# Mutating a minibinder against dTTP/UTP pyrophosphatase

The target is dTTP/UTP pyrophosphatase from Pseudomonadota: MIFPSIYLASRSPRRRELLQQIAVDFAVINPDIDETSHAGELPLDYVRRIAIEKAQAGKALLLEADLKPVLAADTSVVLNNAIFGKPVDDADARRMLKQLSGQTHQVLTAVALATNQQTLCQISANSVHFCELSDADIDWYLQTGEGQDKAGSYAVQGLAALFIESIQGSYSGIMGLPIRETGQLLMQMESNA

The starting minibinder is: MITEEDLEIVDNSTYNEAKKYLKELGQEDIWEELQEKYPHSSVDGDDFVFKVYKRLKKEYEKQ

All structures and binding outcomes here are computational predictions, and none has been measured.

## Helix 2, helix 4 and their neighbours

Step 1 combines Y15S, K19L, D44N and D46G, and predicted engagement of the target wanes sharply. In the starting binder, Y15 rests on target K86 and D149, K19 hydrogen-bonds to the backbone of target V88, D44 pairs with target R14, and D46 lies against target R11. The variant cannot be placed reliably, so its contacts are unknown, but removing acids beside arginines is plausibly costly.

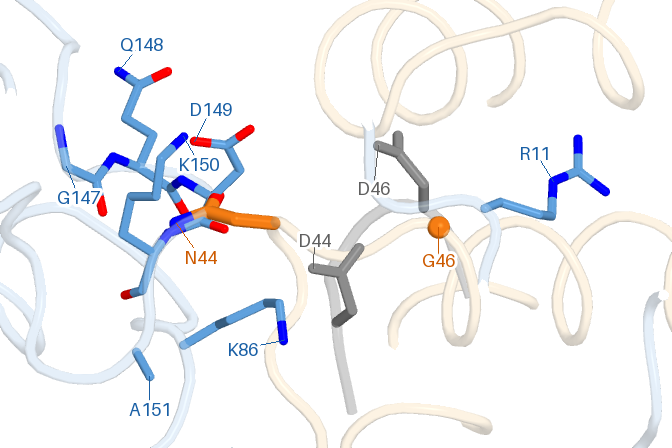
D44N and D46G overlaid on the earlier pose near target R11, K86 and D149, with old side chains gray, new ones orange and target residues blue. Each close-up shows one of several predicted models, with close polar atoms joined by dashes; the discussion ignores those that don't recur across predictions.

Step 2 makes only Y15S and D44N, leaving the modelled hold looser than the starting design's. Serine keeps target D149 but loses target K86. Neutral asparagine gives up the salt bridge to target R14 and a hydrogen bond to target S12. Either mutation could be responsible.

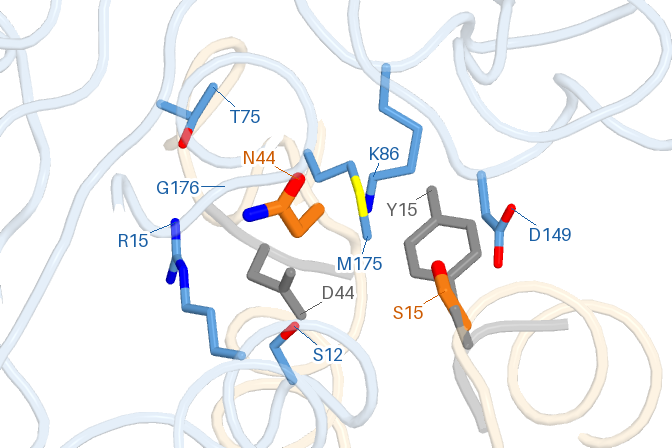
D44N and Y15S, with target S12, R15, K86 and D149.

In step 3, the Q35R and D47E variant is predicted to perform far worse. Binder Q35 sits against target V88, while binder D47 bonds to the backbone of target R11 and pairs with target K54. No dependable pose emerges. Glutamate keeps the charge, so any harm from D47E presumably comes from its extra length.

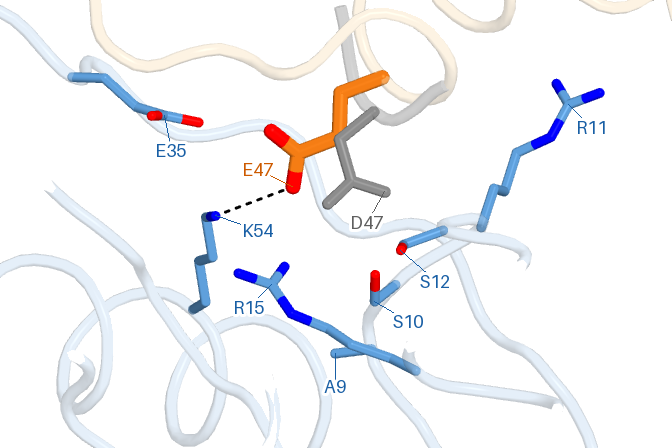
D47E, with target R11, E35 and K54.

Step 4 pairs Y15T with K54R, and the computed call is worse. Arginine preserves the salt bridge to target D32, whereas threonine, like serine, fails to reach target K86. That suggests the missing ring matters, although the mutations are not separated. New contacts elsewhere, including binder Q35 and F48 with target K86, do not compensate.

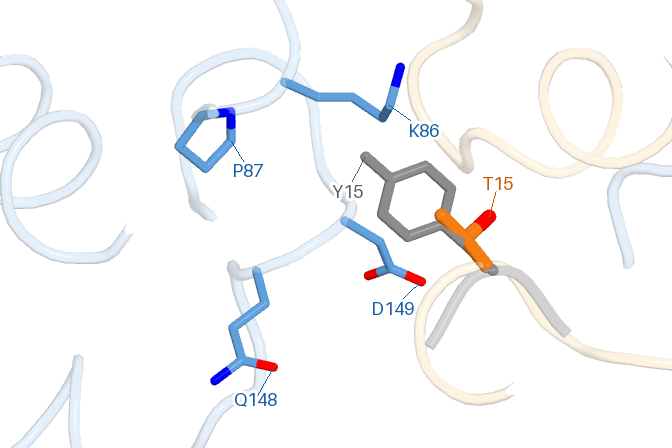
Y15T, with target K86 and D149.

The predicted effect of D44W and D47W in step 5 is a large reduction in binding. The original aspartates pair with target R14 and K54, respectively. The variant has no trustworthy pose, and bulky neutral rings probably fit poorly in this charged site. The starting sequence remains the working design.

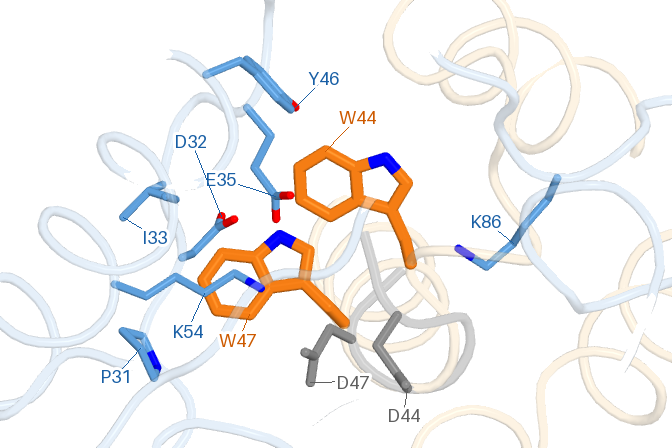
D47W and D44W overlaid on the earlier pose, with target E35, K54 and K86.

## Helices 1 and 2 and the start of helix 4

With D11Y, N16L, K20E and G45A in step 6, the binder is expected to grip more tightly. Binder Y11 keeps its backbone hydrogen bond to target R11 and trades the salt bridge for a hydrogen bond to target N30. Binder L16 lies against target Q148, where asparagine met target D149. The binder's A45 only grazes the target, and position 20 makes no lasting contact either way.

Elsewhere, binder K37 reaches target T36 and the binder's D46 backbone bonds to target R11, though binder D44 loses its hydrogen bond to target S12. No single mutation can take the credit, and all four enter the working design.

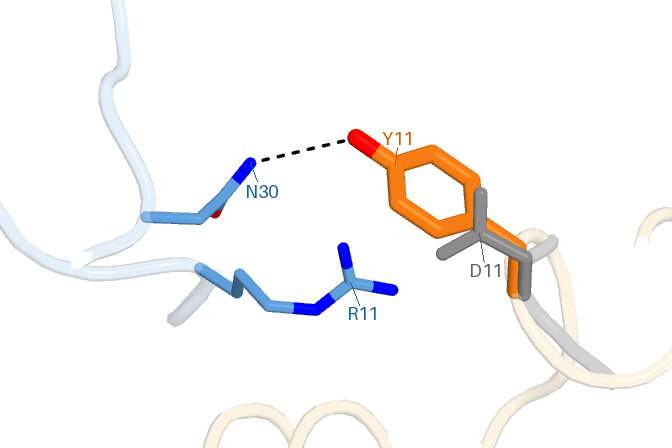
D11Y, with target R11 and N30.

## Helix 3, the loop and helix 4

Step 7 introduces Q35M, Y38H, H40V and S41F, and modelled engagement falls steeply. Methionine still meets target V88, but histidine loses the tyrosine's contact with target E35 and T36. In the binder loop, F41 settles on target G85, which V40 only brushes, while S42 loses its hydrogen bonds to target T75 and S76. The hydrophobic replacements may disturb the loop's polar fit.

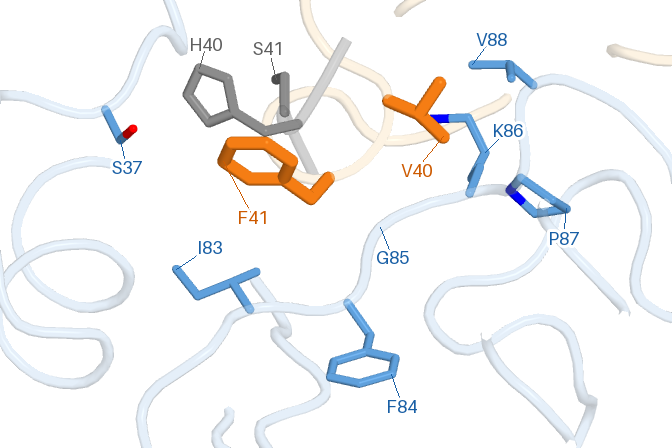
H40V and S41F, with the old binder overlaid on the new pose near target I83, G85 and K86.

Y15H, S42D, A45G and D47V in step 8 leave the predicted hold much looser. Histidine retains the tyrosine's partners, and glycine makes little contact. Binder D42 gains salt bridges to target R15 and K54 but sits close to the like-charged target D74. Valine cannot reproduce the polar bonds of binder D47, and the pose shifts. Repulsion and lost anchoring may outweigh the new ion pairs.

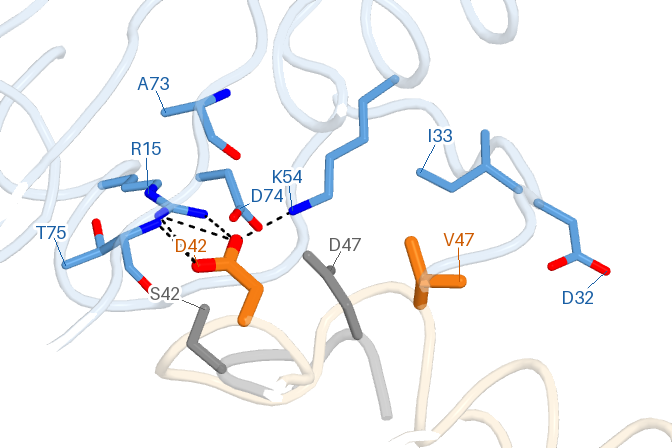
S42D and D47V, with target R15, K54 and D74.

Step 9's variant, carrying D44L, D46E, D47L and F50L, performs far worse than the working design in the prediction. Beforehand, binder D46, D47 and F50 all converge on target R11, while binder D44 makes only glancing contacts. Disrupting that cluster is a likely cause, but there is no reliable pose to check.

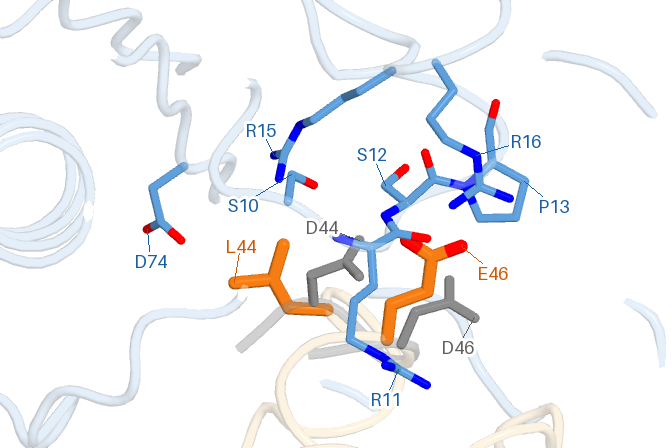
D46E and D44L overlaid on the earlier pose, with target R11, S12, P13 and R15.

For K19W, Y38S, D44T and D47Y in step 10, the computed verdict is far worse. Binder K19 and D44 have little contact to lose, but Y38 covers target E35 and T36, and D47 bonds to target R11 and K54. Those two binder positions are the likelier culprits, though the variant's placement is uncertain.

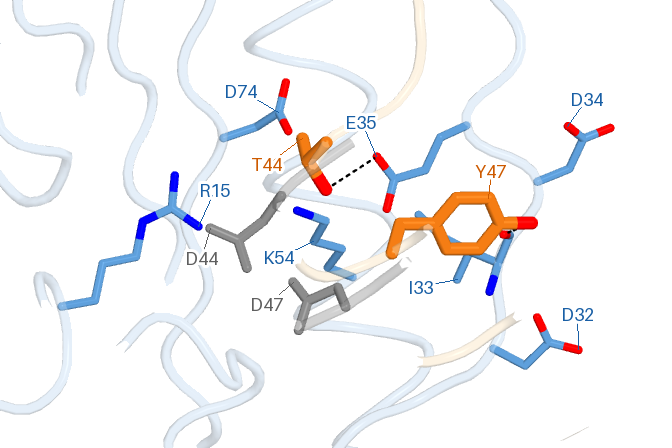
D47Y and D44T, with target R15, E35 and K54.

In step 11, Y38N and K54H bring a large reduction in predicted binding. Asparagine only skims target E35 and T36, and histidine loses the salt bridge to target D32. Binder K37 also leaves target T36. This acidic stretch appears to prefer a broad ring and a long, positively charged side chain.

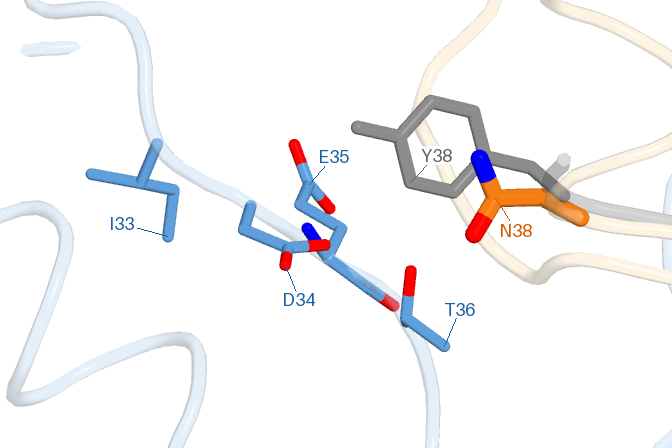
Y38N, with target D34, E35 and T36.

The P39K and H40G form in step 12 is predicted to grip more tightly. Binder position 39 has no steady contact before or after, and position 40 stays marginal. The gain appears next door, where binder S41 now hydrogen-bonds to the backbone of target E35. Removing proline and adding glycine may let the loop settle better. Both mutations join the working design, unchanged until now since step 6.

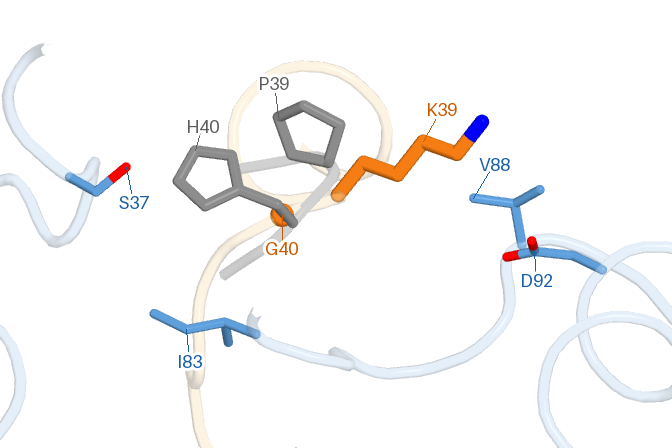
H40G and P39K, with target S37 and I83.

## Helix 4 and the residues leading into it

Step 13 tries K37I and F50G, and computed engagement weakens. Binder F50 spans target R11, N30 and D32, a surface that glycine leaves almost bare. Isoleucine scarcely reaches target T36, and the hydrogen bond from binder S41 disappears. Lost packing is a reasonable explanation, and glycine may also destabilize helix 4.

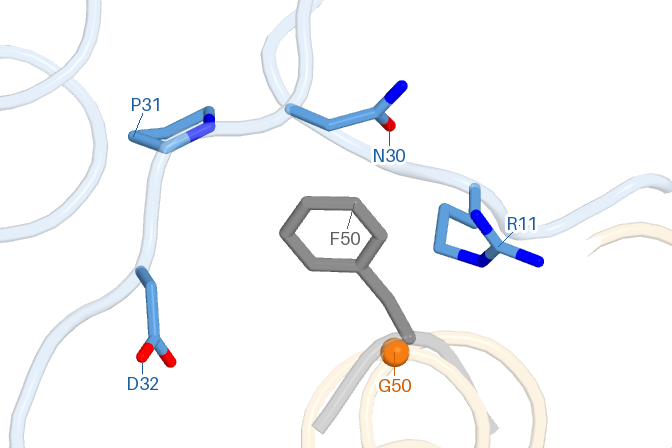
F50G, with target R11, N30 and D32.

V43W and D47E in step 14 make the modelled hold far looser. Tryptophan keeps the backbone bond to target K86 but leans on that residue instead of target E35. Binder E47 still bonds to target R11, yet brings its charge near target E35, suggesting repulsion. Binder S41 loses its hydrogen bond, and binder D44 gains salt bridges to target R15 and K54 while approaching the acidic target D74.

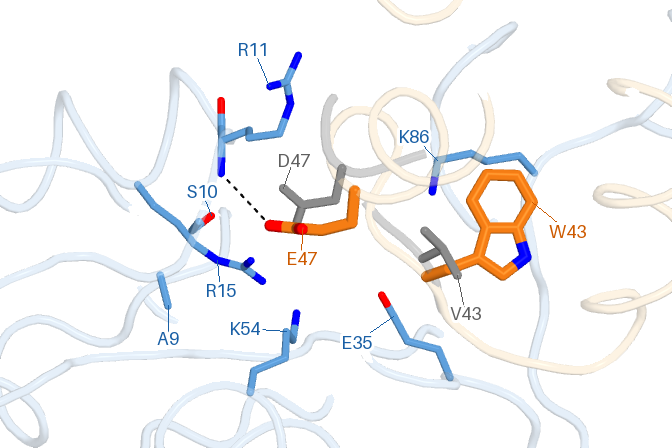
D47E and V43W, with target R11, E35 and K86.

In step 15, the K39Y, S41M, D44N and F50K variant is expected to perform much worse. Binder K39 has no steady partner, but the other mutations replace side chains at target E35, S12 and the R11–N30–D32 patch. Without a credible pose, the contacts cannot show which change matters most.

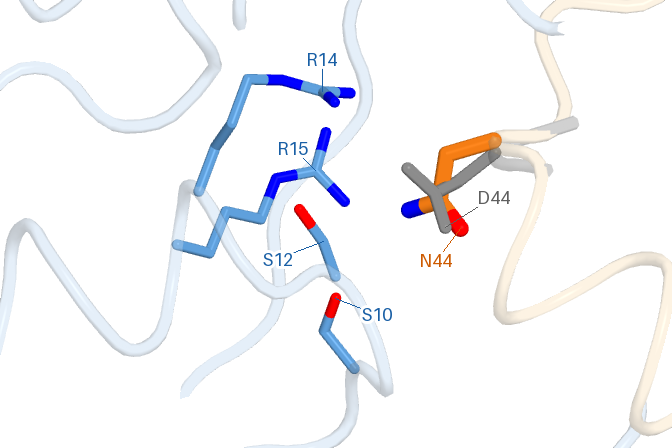
D44N overlaid on the earlier pose, with target S12, R14 and R15.

Step 16 combines Y38L, D44A, F50V and K54I, and the predicted call is far worse. Leucine loses target T36, alanine loses target S12, and valine loses target D32. Isoleucine still touches target D32 but cannot form a salt bridge. Hydrogen bonds from binder S41 and D46 also go. Aliphatic side chains seem to preserve only part of what the rings and charges supply.

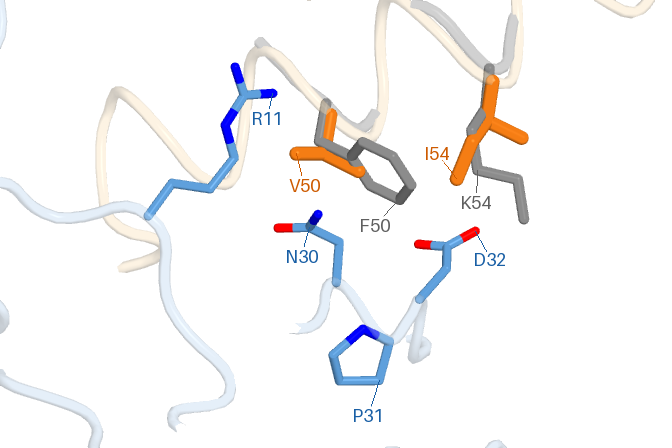
F50V and K54I, with target R11, N30 and D32.

## The whole interface

The best design comes from step 12 and carries D11Y, N16L, K20E, P39K, H40G and G45A. It is predicted to bind far better than the start, with a confidently modelled interface.

Its sequence is: MITEEDLEIVYNSTYLEAKEYLKELGQEDIWEELQEKYKGSSVDADDFVFKVYKRLKKEYEKQ

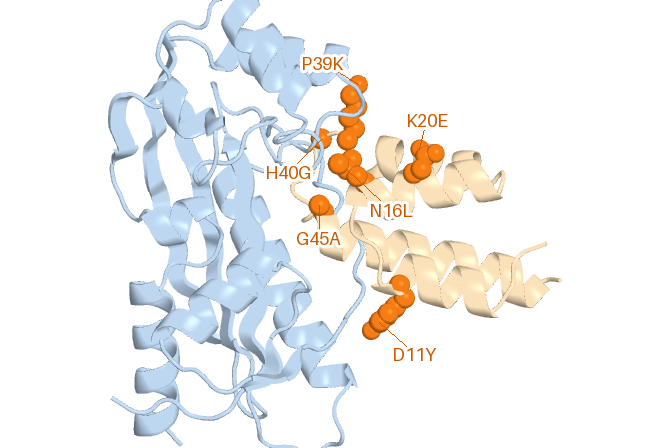
The final complex, with the target pale blue, the binder pale orange and side chains that differ from the start as orange spheres.

The predictions favor a binder that surrounds target R11 with Y11, the short acids D46 and D47, and the ring of F50. Along the target's acidic D32–T36 stretch, they favor positive charges at binder positions 51 and 54 and tyrosine at 38. A ring at binder position 15 maintains contact with target K86. The binder loop does best with K39 and G40, followed by small hydrogen-bonding serines at 41 and 42, V43 and D44.

Because every step changes several residues, these preferences are inferences. They argue against shrinking the aromatic residues, adding bulk to the loop, removing the charge at binder position 54 or placing acids near target E35 and D74. Above all, they favor keeping binder D47, since every variant that replaces it, even with glutamate, is predicted to bind far worse.